Target, a bacterial lactoylglutathione lyase: MKLKFNHIGIACENISEVIVFLESTFNIVSKSKIIYHENHGVDACLLTNDDGTNIELVSGKNIESFVKKKQFLYHSCWEVNNIETAIKNFCDNDAVLISEPKESLLFNNRKVAFLYTSVGILELLESE

Starting nanobody (VHH): QVQLVESGGGSVQPGGSLRLSCVVSGYTHKKLIIGWFRQVPGKGLEWVSGIFGPIDMTYYADSVKGRFTISQDNAKNTVYLQMNSLKPEDTAMYYCAAGSWYSKDSGDYAYWGKGTQVTVSS

Here is the predicted structure of the unmutated complex.
């Protein structure tokens, strides 16, 4: 199974404040609109640094506990060819599926799913 | 063996509140999904809410969002379902269940409590 890194996910109390911080300290070359993901009940925004690194900012009820616990770097996202096959492989190796595969507006309706693993929360993103 | 015991059911008028408890014992692994299901006689089980305790991840059916709150107290091995703004449609036997992954399908849950009745009527 091939995995391609896509982005880090950062839990925010206020996305707009974190955008200001990143634009003042990083070399941001791309910034999406803030998009509401009804499937996950969160707002999200994707930024790209000049080295190509993608940073997803996330706020909302479902990640509020990460913010309260100051666990701001709360997930990493990895692209996979087939999300259902990848989920099975991770779960066969003691990962726990914590969201069903659903289309993500931020990623042009590509399917995403979240897993609790021994190396943290992983988001799987199906390849185009 | 994992054992689940519900309590806190009862009768309440529309608009009222109840707090259900699910005590989890016989515990062998900390990575359980705890779900609440409900059943009206003659109908199938309906998924209501769930919690994945290790990261405090919570889940709600659309029919209860904004009215119900699931929470946990790890010191007491207890999951709570706070039910506010209760409607007659919420009348059901409520069960807590445990499974090894997130699912809305009752068939994916291996351990079940005996249930606690909630009745919402005038």
């Amino acid at each position: 199974m091939k995995l391609k890194f896509n982005h880090i996910g950062i839990a925010c109390e206020n996305i707009s404040e974190v955008i200001v911080f990143l634009e003042s300290t990083f070399n941001i070359v791309s910034k999406s609109k803030i998009i509401y993901h009804e499937n996950h009940g969160v707002d999200a925004c994707l930024l790209t640094n000049d080295d190509g690194t993608n940073i997803e900012l996330v706020s909302g009820k479902n990640i509020e506990s990460f913010v309260k616990k100051k666990q701001f770097l709360y997930h990493s996202c990895w692209e996979v060819n087939n999300i259902e096959t990848a989920i099975k492989n991770f779960c066969d190796n003691d990962a726990v599926l914590i969201s069903e595969p659903k289309e993500s507006l931020l990623f042009n309706n590509r399917k995403v799913a979240f897993l609790y693993t021994s190396v943290g929360i992983l988001e799987l993103l199906e390849s185009e | 063996q994992v054992q689940l015991v519900e309590s806190g059911g009862g009768s309440v008028q529309p608009g009222g509140s109840l707090r259900l408890s699910c005590v989890v014992s016989g515990y062998t692994h900390k990575k359980l999904i705890i779900g609440w299901f409900r059943q009206v006689p003659g109908k199938g089980l309906e998924w209501v809410s769930g919690i994945f305790g290790p990261i405090d991840m919570t889940y709600y059916a659309d029919s209860v969002k904004g009215r119900f709150t699931i929470s946990q107290d790890n010191a007491k091995n207890t999951v709570y379902l706070q039910m506010n703004s209760l409607k007659p449609e919420d009348t059901a036997m409520y069960y807590c269940a445990a499974g090894s992954w997130y699912s809305k399908d009752s068939g994916d849950y291996a351990y079940w409590g005996k249930g606690t009745q909630v009745t919402v009527s005038s």

The site centres on the target's strand residues V96, L97, I98 and Y116, bordered by the acidic E84, D94 and E100. The nanobody covers this patch with F52, P54, I55, M57 and Y59 of CDR2, while K31 of CDR1 and Y102 of CDR3 hydrogen-bond to the target's backbone. Numbering is sequential along each chain.

All structures and effects on binding described here are computed, not measured. Each variant is made from, and compared with, the best design so far, called the working design.

## Variant 1: F52I

With F52I, predicted affinity falls. The phenylalanine in CDR2 lies against the target's V96, I98 and Y116, whereas the isoleucine variant cannot be placed reliably. A smaller, branched side chain probably cannot span the patch as the ring does.

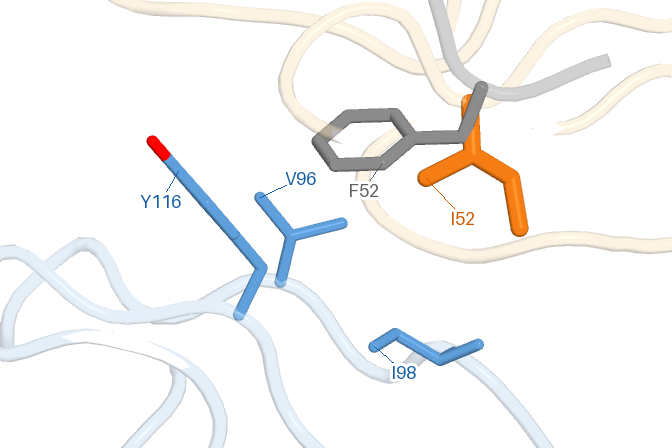
F52I beside target V96, I98 and Y116, with the old side chain gray, the new one orange and target residues blue. Throughout, dashed lines are the polar contacts of just the one model drawn; the text counts only contacts that most of the models share.

## Variant 2: I55M/T58L

The CDR2 pair I55M/T58L is predicted to bind more weakly. Beforehand, I55 rests on the target's F66 and Y116 and hydrogen-bonds through its backbone to S65, while T58 grazes target N62. The new binding geometry is uncertain, and neither replacement can be singled out.

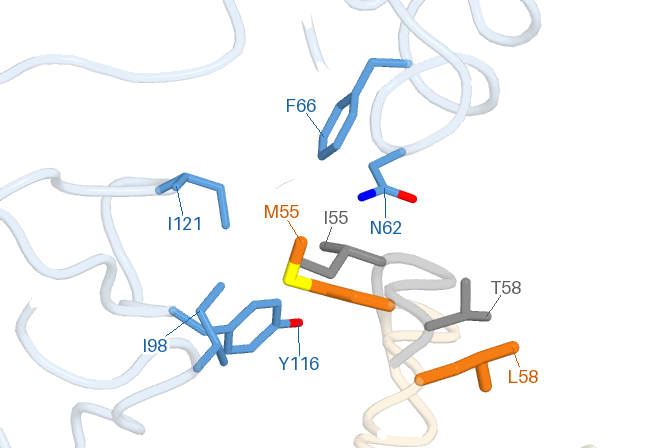
I55M/T58L with target N62, F66, I98, Y116 and I121.

## Variant 3: I55L/W101R

I55L/W101R strengthens the modelled interaction. L55 gives up the bond to target S65 but keeps F66 and Y116 and reaches I121. In CDR3, W101 only skims the target's V96 and L97, whereas R101 settles against L97. Either improvement in fit could be responsible, and both replacements enter the working design.

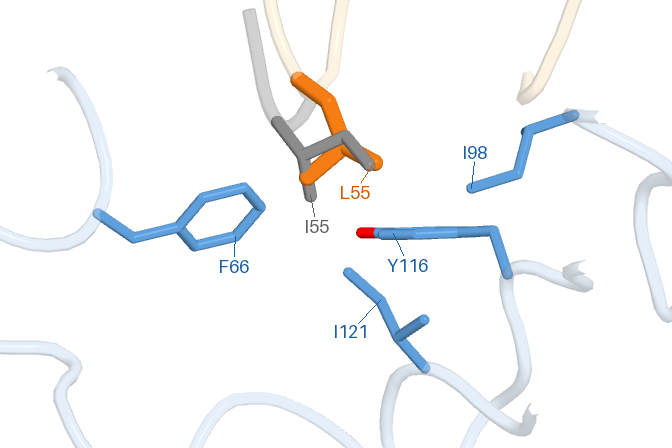
I55L among target F66, I98, Y116 and I121.

## Variant 4: P54V

P54V leaves predicted affinity about the same. Proline and valine both lean on target Y116, suggesting that either compact nonpolar residue serves at this point in CDR2. Proline stays.

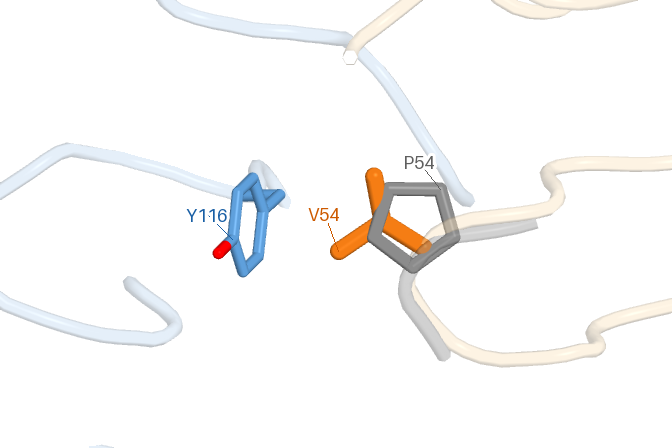
P54V next to target Y116.

## Variant 5: L55I/Y102V

L55I/Y102V is predicted to bind about as tightly as the working design. Isoleucine loses target I121. Valine loses target E100 but retains the I98 contact and the backbone bond to L97, which needs no aromatic ring. Elsewhere, binder I33 leaves target V96, binder M57 moves from target I98 to N62, and binder T58 hydrogen-bonds to N62. Gains and losses may cancel, and the pair is not kept.

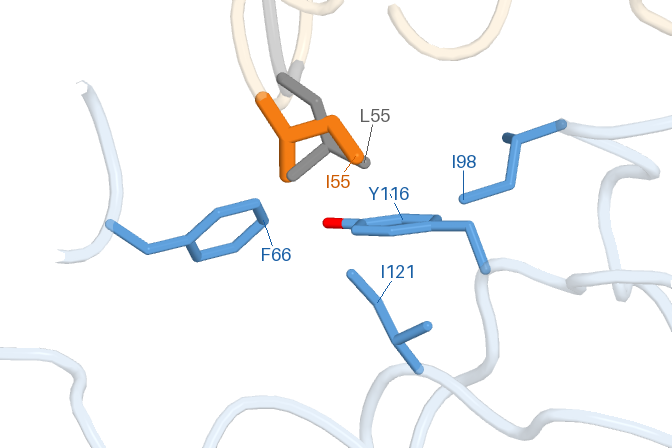
L55I with target F66, I98, Y116 and I121.

## Variant 6: L55F

Predicted affinity falls sharply with L55F. Leucine fits against the target's F66, Y116 and I121, but with phenylalanine no dependable arrangement emerges. Both are hydrophobic, so the ring's size or shape is the likely obstacle.

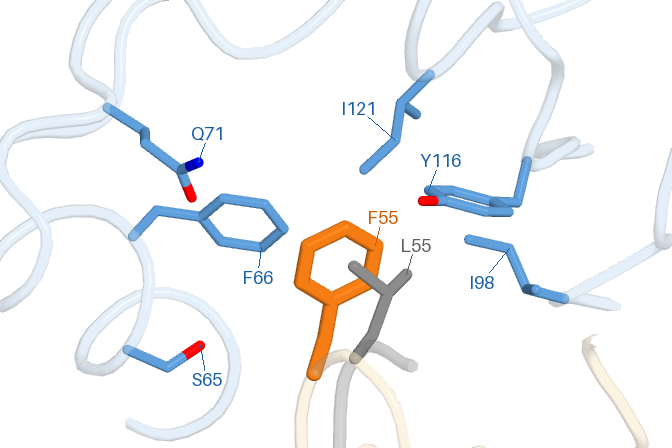
L55F amid target S65, F66, Q71, I98, Y116 and I121.

## Variant 7: I33T/K104R

I33T/K104R makes the modelled interaction much weaker. I33 in CDR1 contacts target V96, and K104 in CDR3 just brushes target E100; the variant's own contacts are uncertain. A polar threonine may suit V96 poorly, although the arginine could also contribute.

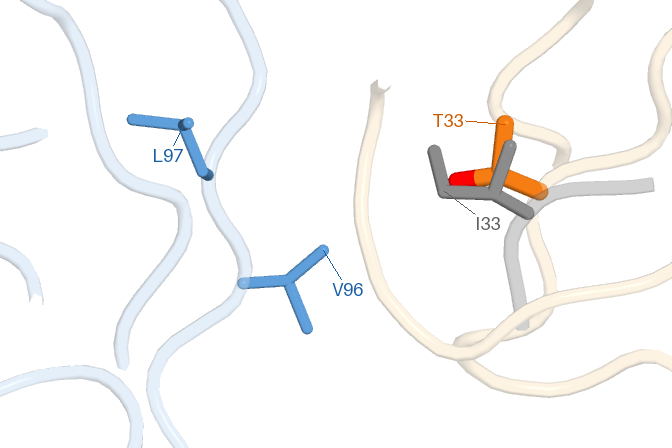
I33T near target V96 and L97.

## Variant 8: Y59R

With Y59R, predicted affinity holds steady. Arginine preserves the hydrogen bond to the backbone of target I98, but loses the packing there and approaches the target's positive K102. Other contacts shift: binder R101 gains a salt bridge to target E84, while binder K31 loses its bond to target D94. These exchanges appear to balance, and tyrosine remains.

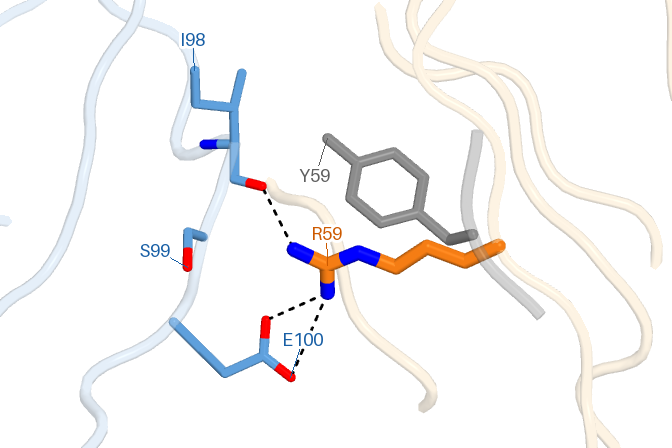
Y59R alongside target I98, S99 and E100.

## Variant 9: I33F

The modelled interaction is essentially unchanged by I33F. Phenylalanine lacks isoleucine's steady contact with target V96, while binder M57 and Y102 pick up target F66 and S99, respectively. That V96 contact seems replaceable, but the working design keeps I33.

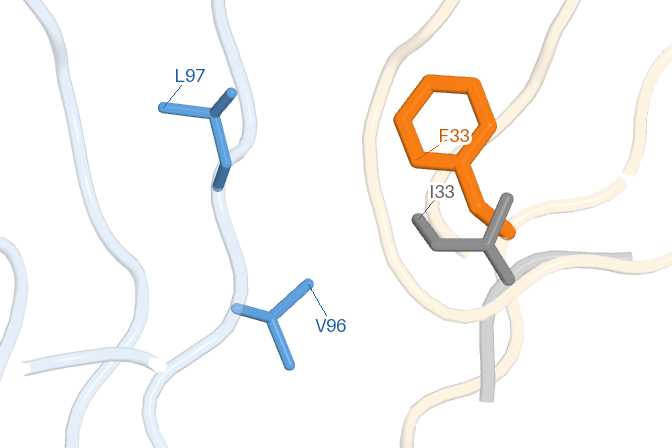
I33F near target V96 and L97.

## Variant 10: K31Y/L55W

K31Y/L55W is predicted to bind far more weakly. It replaces a lysine that bonds to the backbone of target D94 and touches V96, along with the leucine beside target F66, Y116 and I121. No convincing complex results. Crowding by tryptophan would agree with L55F, though the effect of K31Y cannot be separated.

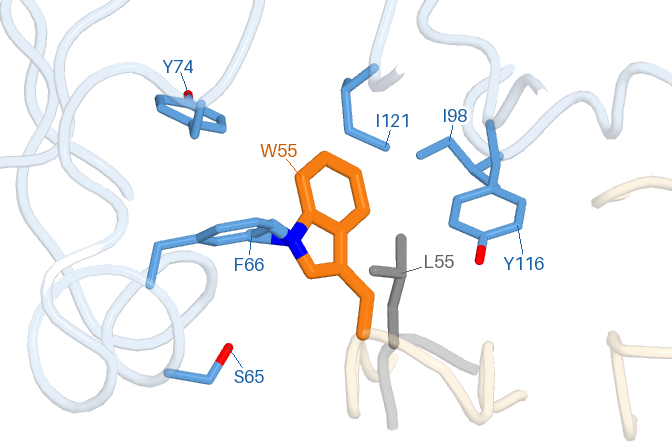
L55W amid target S65, F66, Y74, I98, Y116 and I121.

## Variant 11: P54L/Y59G

P54L/Y59G lowers predicted affinity. P54 ordinarily meets target Y116, and Y59 both lies on and hydrogen-bonds to target I98. The variant's placement is unclear. Glycine has no side chain to supply the bond that tyrosine and arginine share, but leucine might also be too large at 54.

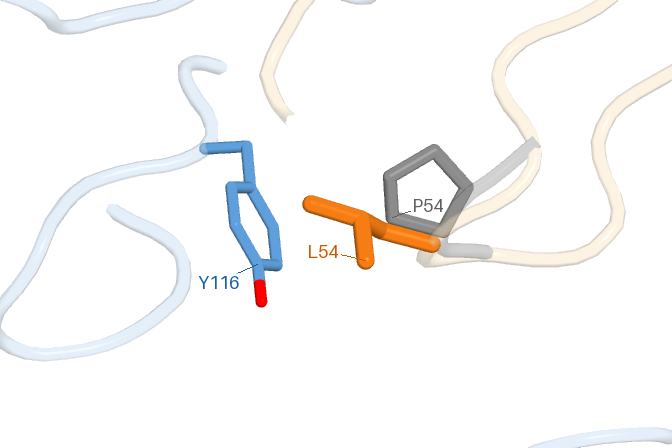
P54L next to target Y116.

## Variant 12: F52I/L55R

With F52I/L55R, the modelled interaction gets much weaker. The original residues together cover the target's F66, V96, I98, Y116 and I121, and without them the nanobody has no well-defined position. F52I is already unfavorable alone, and a charge facing this nonpolar surface plausibly adds to the cost.

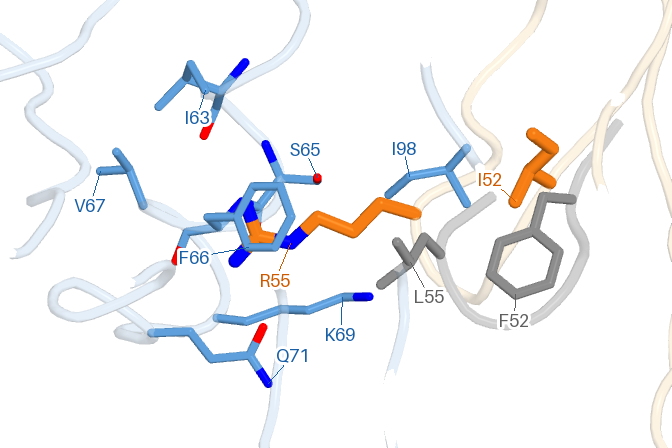
F52I/L55R laid onto the earlier design's pose, with target residues including S65, F66, K69 and I98.

## Variant 13: S100R

Predicted affinity rises with S100R. The CDR3 serine scarcely reaches the target's A95 and V96. Arginine lies along target D94, forming a salt bridge with its side chain and a hydrogen bond with its backbone, and also pairs backbone to backbone with target L97. These gains apparently outweigh the loss of binder K31's bond to D94 and binder Y59's packing against target I98. R100 joins the working design.

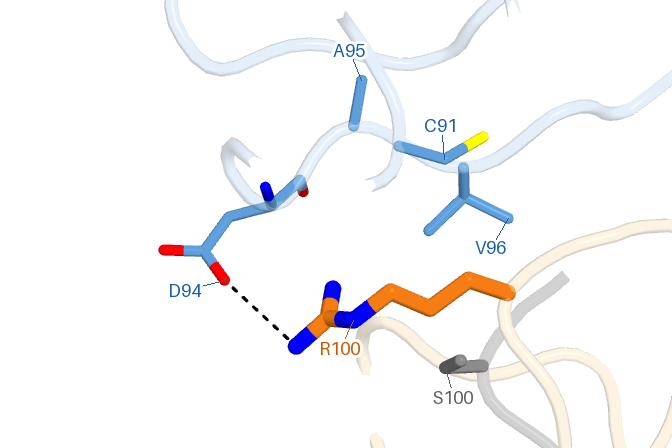
S100R with target C91, D94, A95 and V96.

## Variant 14: I33F/Y102A

I33F/Y102A is predicted to bind more weakly. F33 makes only glancing contact with target V96. A102 keeps the backbone bond to target L97 and the contact with I98, but loses S99 and E100. Since I33F alone is neutral in an earlier design, alanine's short reach is the likelier cause.

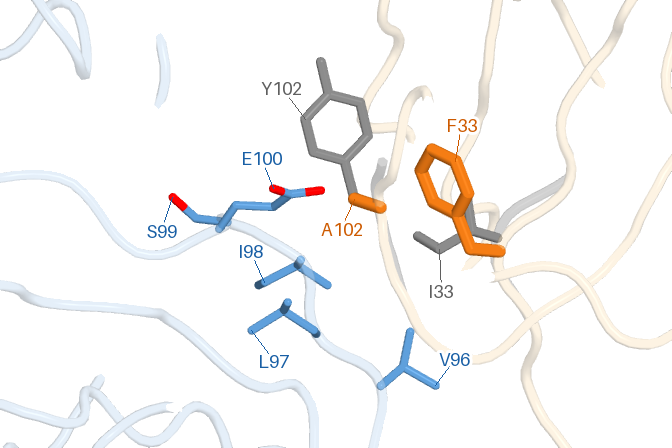
I33F/Y102A along target V96, L97, I98, S99 and E100.

## Variant 15: Y27F/R101Y

Y27F/R101Y brings a steep fall in predicted affinity. Y27 in CDR1 has no lasting target contact, whereas R101 now forms a salt bridge with target E84 and rests on L97. The variant cannot be positioned with confidence. Loss of the charge pair is a reasonable explanation, though Y27F might disturb its own loop.

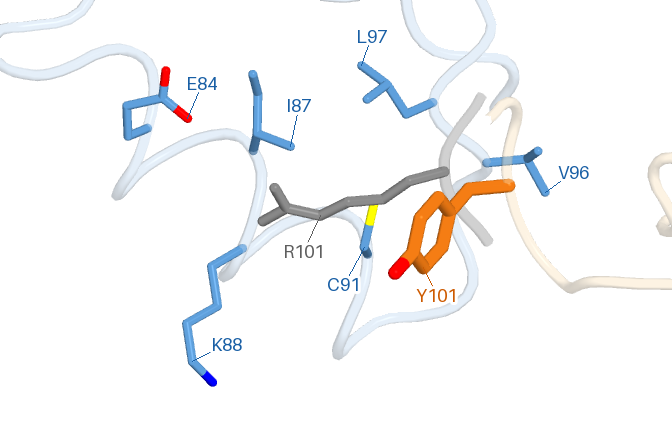
R101Y with target E84, I87, K88, C91, V96 and L97.

## Variant 16: M57L/Y102V

M57L/Y102V is predicted to bind more tightly. Leucine in CDR2 touches target I98 just as methionine does. Valine keeps the backbone bond to target L97 and the contacts with I98 and S99, losing E100. The contacts do not explain the gain, and both replacements are carried forward.

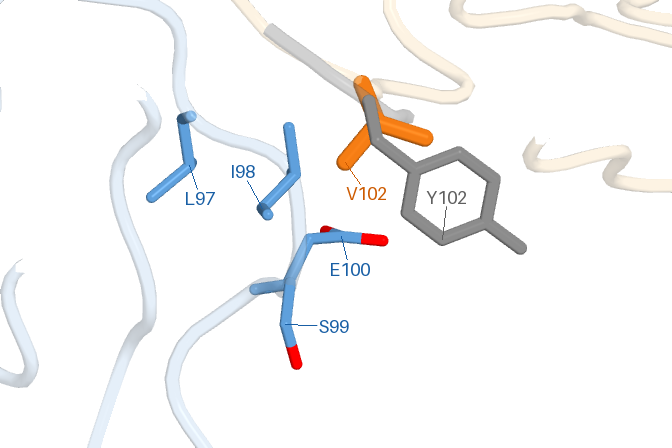
Y102V beside target L97, I98, S99 and E100.

## Variant 17: D108Y

The modelled interaction gets stronger with D108Y. The CDR3 aspartate has no stable partner on the target; tyrosine lightly touches target E84, and binder Y59 again lies against target I98. Removing a negative charge near E84 may matter more than this faint new contact. Y108 is retained.

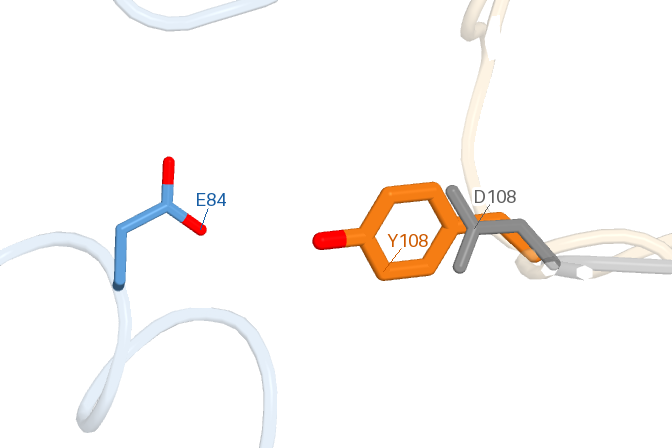
D108Y near target E84.

## Variant 18: S106G

S106G has no clear effect on predicted affinity. Neither residue at this CDR3 position engages the target steadily, and binder K31 loses its contact with target Y116 at no evident cost. Serine stays.

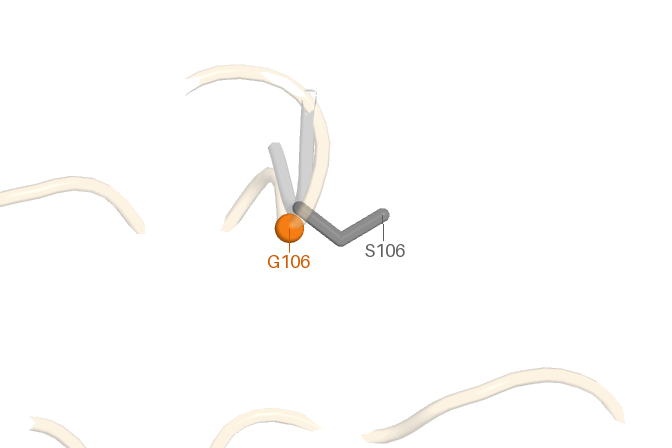
S106G, with no target residue close enough to be drawn.

## The resulting design

The best design carries I55L/M57L/S100R/W101R/Y102V/D108Y. It is predicted to bind far more tightly than the starting nanobody, and its interface is modelled with confidence.

Final sequence: QVQLVESGGGSVQPGGSLRLSCVVSGYTHKKLIIGWFRQVPGKGLEWVSGIFGPLDLTYYADSVKGRFTISQDNAKNTVYLQMNSLKPEDTAMYYCAAGRRVSKDSGYYAYWGKGTQVTVSS

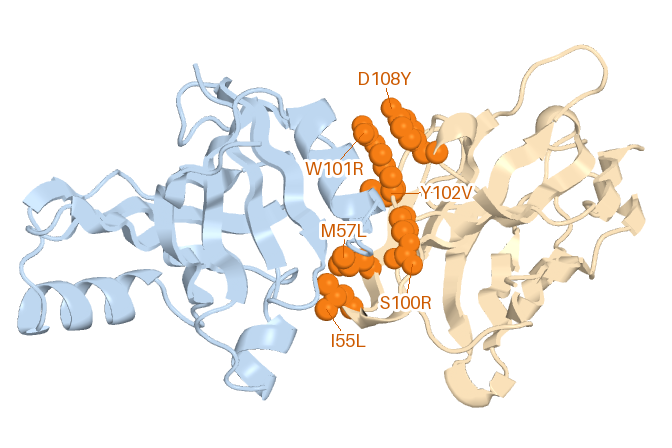
The whole final complex, with the target pale blue, the binder pale orange and side chains that differ from the start as orange spheres.

## What the target asks of a binder

The predictions favor a closely fitted nonpolar CDR2 over the target's V96, I98 and Y116. On the binder, that means a phenylalanine ring at 52, a compact proline or valine at 54, and aliphatic residues such as leucine at 55 and 57. Position 59 suits a side chain able to hydrogen-bond to the backbone of target I98.

In CDR3, they favor arginines at 100 and 101, facing the target's D94 and E84, and backbone bonds from 100 and 102 to target L97. Valine is enough at binder position 102, and tyrosine is preferred to aspartate at 108.

The clearest things to avoid are isoleucine at 52 and an aromatic ring at 55. Paired replacements also argue, less directly, against a charge at 55, threonine at 33, very small residues at 59 or 102, and giving up the arginine at 101.